# Variants of a minibinder against a bacterial DUF1330 domain-containing protein

The binder covers a largely helical surface of a bacterial DUF1330 domain-containing protein, where methionine, alanine, valine and leucine form a nonpolar patch among glutamates and lysines. Every structure and binding outcome described here is a computational prediction, not a measurement.

Target sequence: MSKGYLIAHLKVHDKEGMEKFKQMSGPTIGEHGGKVLVREPSPDVREGENLGTVILIEFESIDAARKFYESEKYQAAKAVRELAAKAHLVLVEGN

Starting binder, 65 residues: NPNVENSTPGERRALDRFVRTLLSAVEERPSEKDIEFLVLVVRRKFPNASRARARSVLLKVMAEQ

The two are predicted to dock like this:
């Protein structure tokens, strides 16, 4: 079964709000079997704009990633993040 | 207008549920500064709720815990 991935770039403008988001979302990631493979605030940008913190989370499947994203707890955390950062976030299925 | 309460009964129930979920995800009791920030979060999702209503529901749920 192919893994599912959450790939995000977060341009943080409120560090305290971002810390609250991380506190709120962290346990929910674990509850859905997510593994944070990358959390990099200062990526090595070689081409294009600096889009901020890079996040990569691996799930057992794309359906698991979707359930995490759509969960009430994650959506509450997302409401906090939306006041603290600009995000580009995709869910993708691995090979 | 943050001072005007325009929520329907359905929106009020949804707001209450959202606040309960929000506070269940916060491990430490929110400080006064945290409450003001959370009022902004609640009102962004429920713009028909007044600031006073959003704050009141937050304080109510905090008191239950």
């Amino acid at each position: 079964m192919s893994k599912g991935y959450l790939i995000a770039h977060l341009k943080v403008h409120d560090k305290e709000g971002m810390e609250k988001f991380k506190q709120m979302s962290g346990p929910t990631i674990g509850e859905h079997g997510g593994k944070v493979l990358v959390r990099e605030p200062s990526p090595d940008v070689r081409e294009g704009e600096n889009l901020g913190t890079v996040i990569l989370i691996e799930f057992e499947s794309i359906d698991a990633a979707r359930k995490f994203y759509e969960s009430e707890k994650y959506q509450a955390a997302k409401a906090v993040r939306e006041l603290a950062a600009k995000a580009h976030l995709v869910l993708v299925e691995g090979n | 207008n943050p001072n005007v309460e325009n929520s329907t009964p359905g929106e009020r129930r949804a707001l209450d549920r959202f606040v309960r979920t929000l506070l269940s995800a916060v491990e430490e009791r929110p400080s006064e500064k945290d409450i003001e920030f959370l009022v902004l979060v609640v009102r962004r999702k429920f713009p028909n709720a007044s600031r006073a209503r959003a704050r009141s529901v937050l304080l109510k749920v905090m008191a239950e815990q």

Binder helix 1 lies against target M24, E72, K73, A76 and A79, while helix 2 meets target E16, K20, A79, V80, E82 and L83. Each candidate is made from, and compared with, the working design, meaning the best sequence so far. Residues belong to the binder unless marked as the target's.

## L22->K + E27->D

L22 in helix 1 rests on target M24 and A76, and loop residue E27 grazes target Q23 and P27. Computed binding goes down sharply, and the candidate cannot be placed reliably. Burying a lysine against nonpolar residues is a likely cause, although the pair does not isolate it.

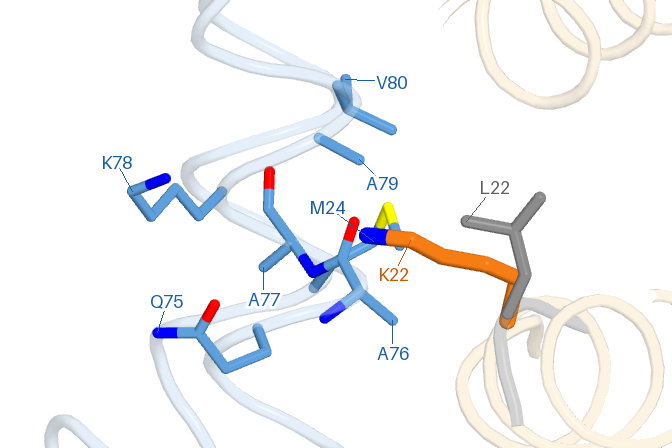
L22->K laid onto the earlier pose near target M24 and A76, with the old side chain gray, the new one orange and target residues blue. Only one of the repeated predictions is pictured each time, with dashes for its possible hydrogen bonds; a bond that most other predictions lack is treated as absent in the text.

## K33->M

K33 in helix 2 forms a salt bridge with target E16. Its replacement is expected to reduce affinity. Methionine has a similar reach but finds no stable partner, suggesting that the positive charge is what matters here.

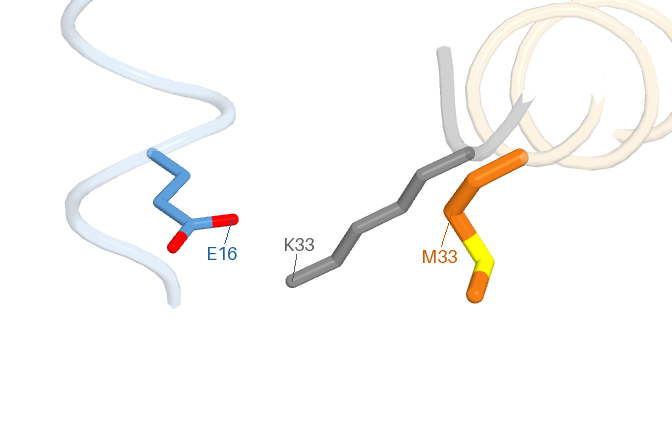
K33->M beside target E16.

## T21->E + F37->K

T21 in helix 1 touches target E72 and K73, while F37 in helix 2 covers target K20, V80 and L83. The modelled interface deteriorates severely, leaving no dependable pose. Each mutation brings a charge near a like charge, target E72 or K20, so both may contribute.

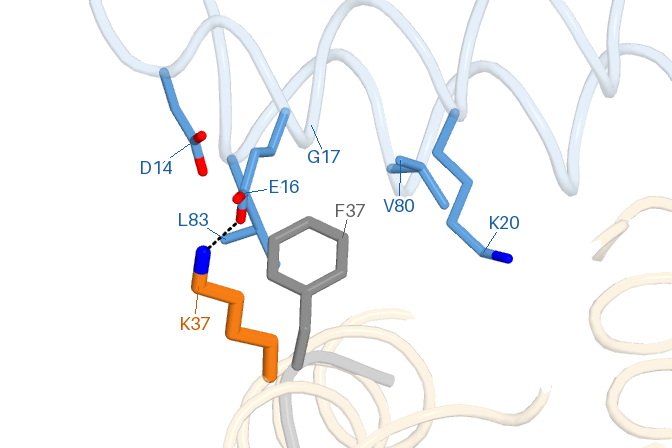
F37->K near target K20, V80 and L83.

## R17->K

R17 in helix 1 pairs with the carboxylate of target E72. With lysine, computed binding is essentially unchanged, and the working design keeps arginine. K17 preserves the salt bridge, so either cation appears to serve. Elsewhere, F37 picks up target G17.

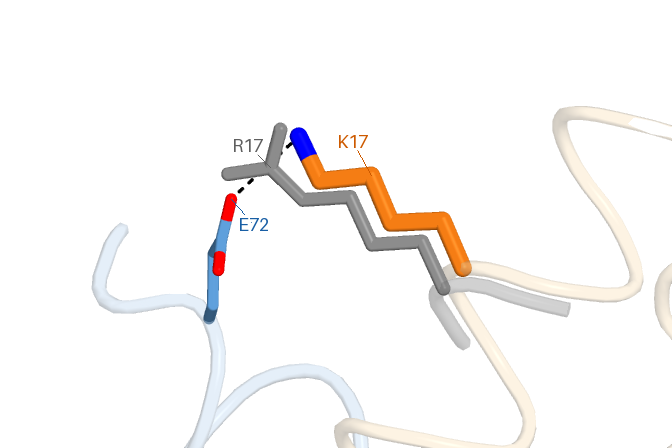
R17->K beside target E72.

## T21->E

This candidate changes only T21, the neighbour of target E72 and K73. Computed binding goes down, and the binder's placement becomes uncertain. Repulsion from target E72 is a plausible reason. The loss is milder than with T21->E + F37->K, implying that the lysine does additional harm in that pair.

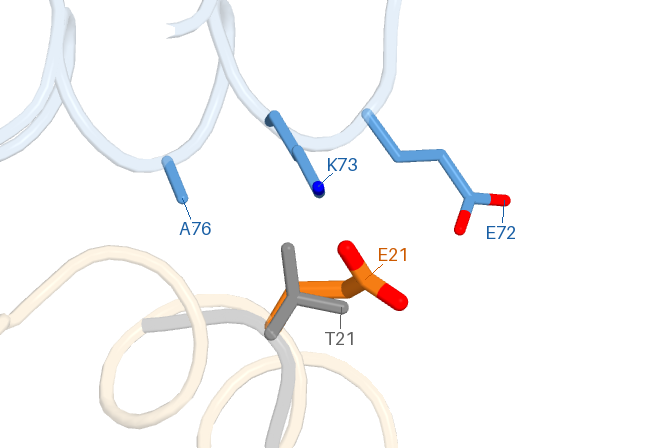
T21->E near target E72, K73 and A76.

## V41->Y + R44->L

In helix 2, V41 sits against target A79, V80 and L83, and R44 lies along target E82 and L83, forming a salt bridge with the glutamate. Together the mutations are expected to reduce affinity greatly. No convincing pose emerges. Tyrosine may crowd the target helix and leucine cannot pair with a charge, but their shares of the loss are unknown.

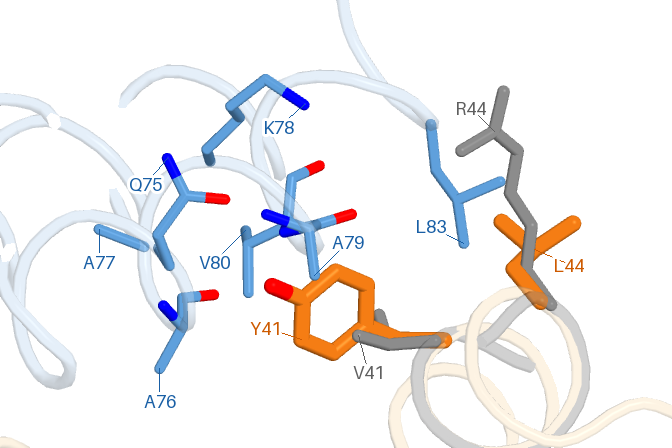
V41->Y + R44->L laid onto the earlier pose near target A79, V80 and L83.

## K33->Y

Tyrosine replaces the helix 2 lysine that pairs with target E16. The modelled interface deteriorates, and the complex has no well-defined arrangement. Both a flexible and an aromatic neutral residue fall short of lysine, which points to the value of the salt bridge.

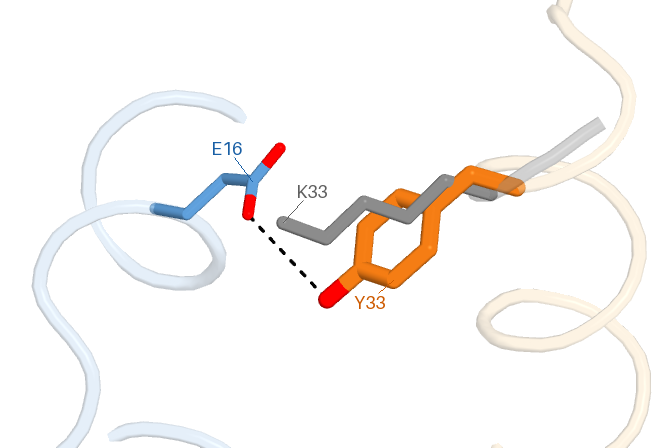
K33->Y beside target E16.

## L38->F

L38 in helix 2 makes no consistent contact with the target. Computed binding goes up substantially, and this candidate becomes the working design. F38 reaches target K20 and V80. Its larger ring probably fills space that leucine leaves open between the valine and the lysine's hydrocarbon stem.

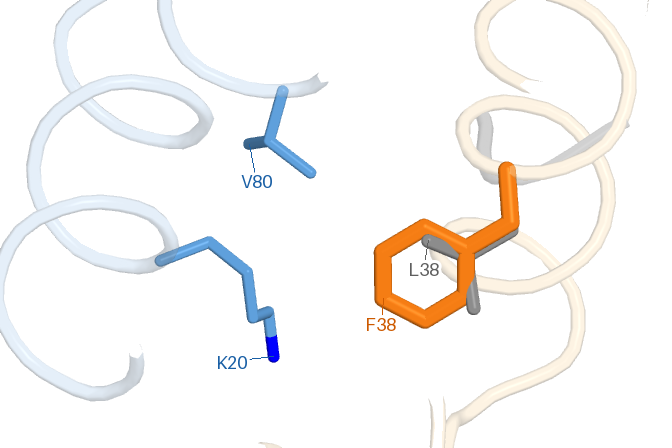
L38->F with target K20 and V80.

## F37->N

In the working design, F37 lies against target G17, V80 and L83. Asparagine is expected to reduce affinity. N37 only brushes target L83, and the small polar amide presumably cannot replace the ring's nonpolar cover. F38 also shifts from target K20 to M24, F18 leaves target A79, and R44 loses its salt bridge with target E82.

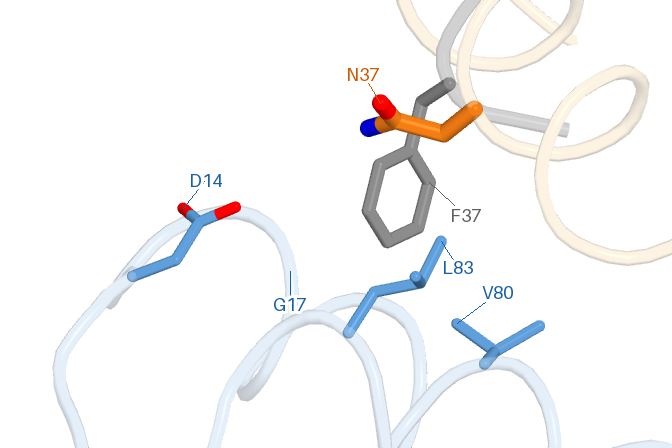
F37->N near target G17, V80 and L83.

## R17->Q + A25->F

In helix 1, R17 bridges to target E72 and A25 touches target M24. With both replaced, the modelled interface deteriorates. Q17 scarcely reaches target E72, while F25 meets target M24 and K73. L22 and V26 lose target M24, and target K20 passes from F38 to F37. The missing charge, displacement of neighbours by the ring, or both could be responsible.

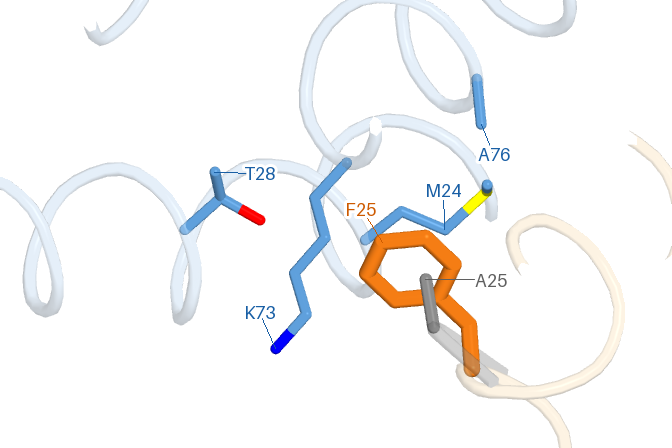
A25->F near target M24, T28, K73 and A76.

## E36->R

E36 in helix 2 has no regular partner on the target. Reversing its charge leaves computed binding about level, and the mutation is not retained. R36 likewise stays out of the interface, which probably explains the indifference.

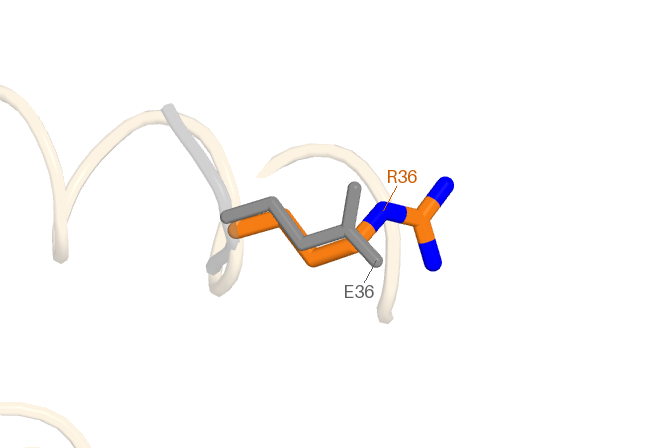
E36->R, with no target residue close enough to be drawn.

## A25->Y

Here A25, which touches target M24, changes alone. Computed binding falls steeply. Y25 contacts target M24 and K73 and hydrogen-bonds to target T28 and the backbone of target K73. R17 also gains packing against target E72, and F37 against target K20. However, T21 loses target E72, L22 loses target A76 and V26 loses target M24. The ring seems to unseat its neighbours, at a cost that the new hydrogen bonds do not repay.

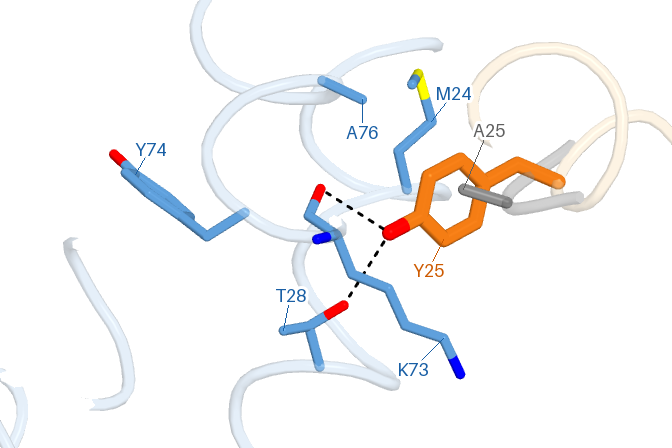
A25->Y near target M24, T28 and K73.

## D34->E + V41->W

In helix 2, D34 forms a salt bridge with target K20, and V41 fits against target A79, V80 and L83. The modelled interface deteriorates markedly, with no trustworthy placement. Glutamate keeps the charge, making tryptophan's bulk the likelier cause. That reading agrees with V41->Y + R44->L, though neither candidate isolates position 41.

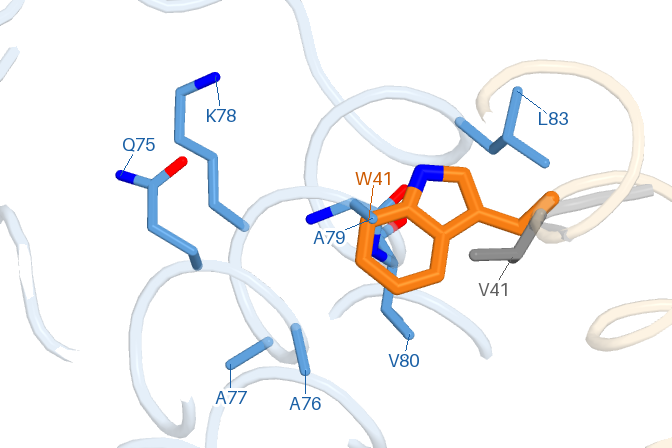
V41->W laid onto the earlier pose near target A79, V80 and L83.

## L22->W

L22 contacts target M24 and A76 from helix 1. Tryptophan is expected to reduce affinity considerably. W22 lies on target A76 and A79 and hydrogen-bonds to the former's backbone. F18 loses both of these alanines, and R17 loses its salt bridge with target E72. A25 now meets target E72, while E27 pairs with target K73 but approaches the like charge of target E31. The indole apparently forces helix 1 into a different position.

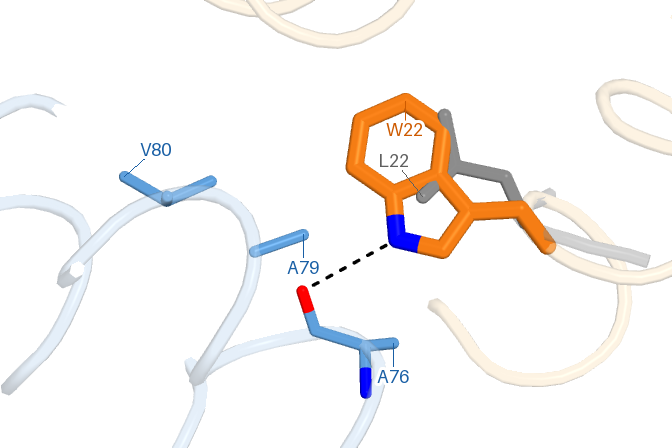
L22->W near target A76, A79 and V80, with the old binder laid onto the new pose.

## L22->M

The same leucine, against target M24 and A76, becomes methionine. The modelled interface improves, and M22 joins F38 in the working design. M22 makes only light contact with target M24, A76 and V80, so the contacts do not explain the gain. A flexible, unbranched nonpolar chain may simply fit this space more easily.

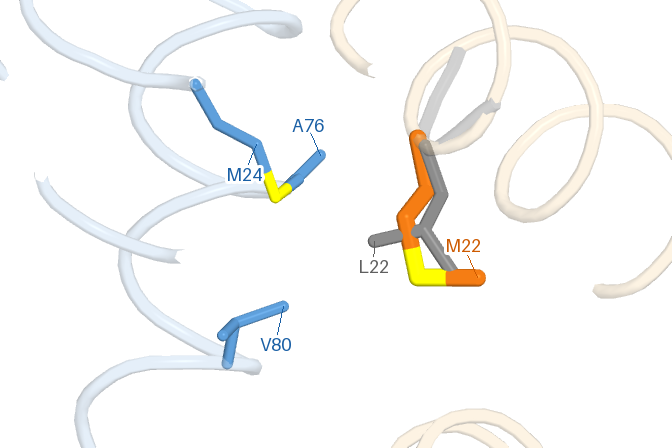
L22->M near target M24, A76 and V80.

## T21->V + E27->D

T21 lies against target E72 and K73, while E27 in the loop skims target P27. Computed binding goes up, and both mutations are carried forward. V21 keeps the same partners, D27 touches and hydrogen-bonds to target Q23, and F37 regains target K20. Valine may suit the hydrocarbon stems of its charged neighbours, and the shorter aspartate may be better placed for bonding, but their effects cannot be separated.

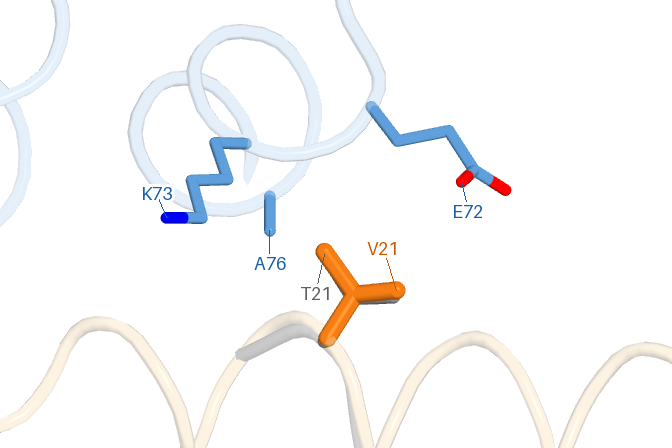
T21->V near target E72, K73 and A76.

## R17->H + A25->L

R17 holds its salt bridge with target E72, while A25 touches target M24 and makes a backbone hydrogen bond to target Q23. This pair is expected to enhance affinity and enters the working design. H17 rests against target E72 and hydrogen-bonds to it. L25 retains alanine's contacts and extends to target K73 and A77. Leucine plausibly adds nonpolar contact without the disruption seen with aromatic rings, although histidine may also contribute.

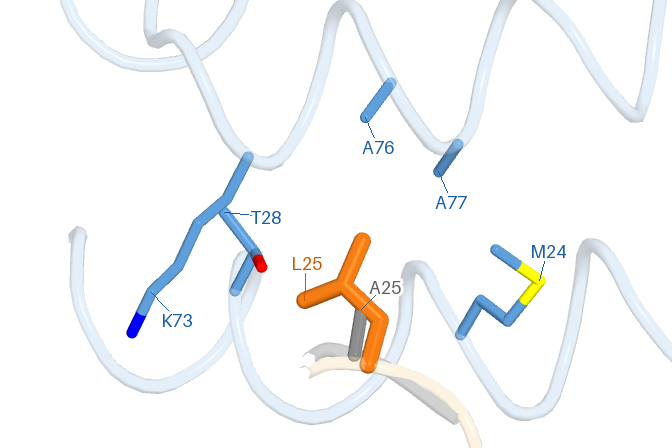
A25->L near target M24, K73 and A77.

## R17->H + T21->V + L22->M + A25->L + E27->D + L38->F

These mutations together give the best design of the series. Its interface is confidently modelled, and its computed binding is far above that of the start.

Final sequence: NPNVENSTPGERRALDHFVRVMLSLVDERPSEKDIEFFVLVVRRKFPNASRARARSVLLKVMAEQ

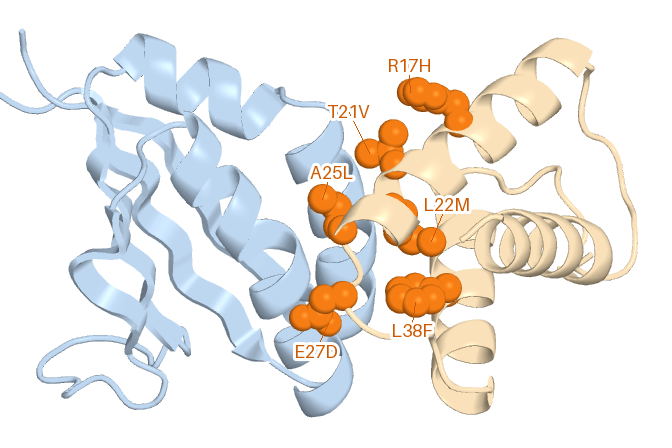
The final complex, with the target pale blue, the binder pale orange and the side chains that differ from the start as orange spheres.

On this target, the predictions favor a nonpolar centre with carefully sized side chains. Phenylalanines cover target A76 and A79 from position 18, target G17, K20, V80 and L83 from position 37, and target K20 from position 38, the site of the largest predicted gain. Aliphatic residues complete the layer: V21 on target E72 and K73, L25 and V26 on target M24, and V41 on target A79 and V80. Methionine is preferred at 22 despite its light contact.

Around this centre, the favored design offers complementary polar groups. K33, D34 and R44 form salt bridges with target E16, K20 and E82, respectively, though only K33 is varied alone. Position 17 supplies a cation or hydrogen-bond donor to target E72, and D27 sits against target Q23.

The predictions argue against glutamate at 21, a neutral residue at 33, a polar replacement for F37, and large rings at 22 or 25. Paired mutations also cast doubt on lysine at 22 and aromatic residues at 41. Added bulk appears useful where it reaches uncovered target surface and leaves the neighbouring residues seated.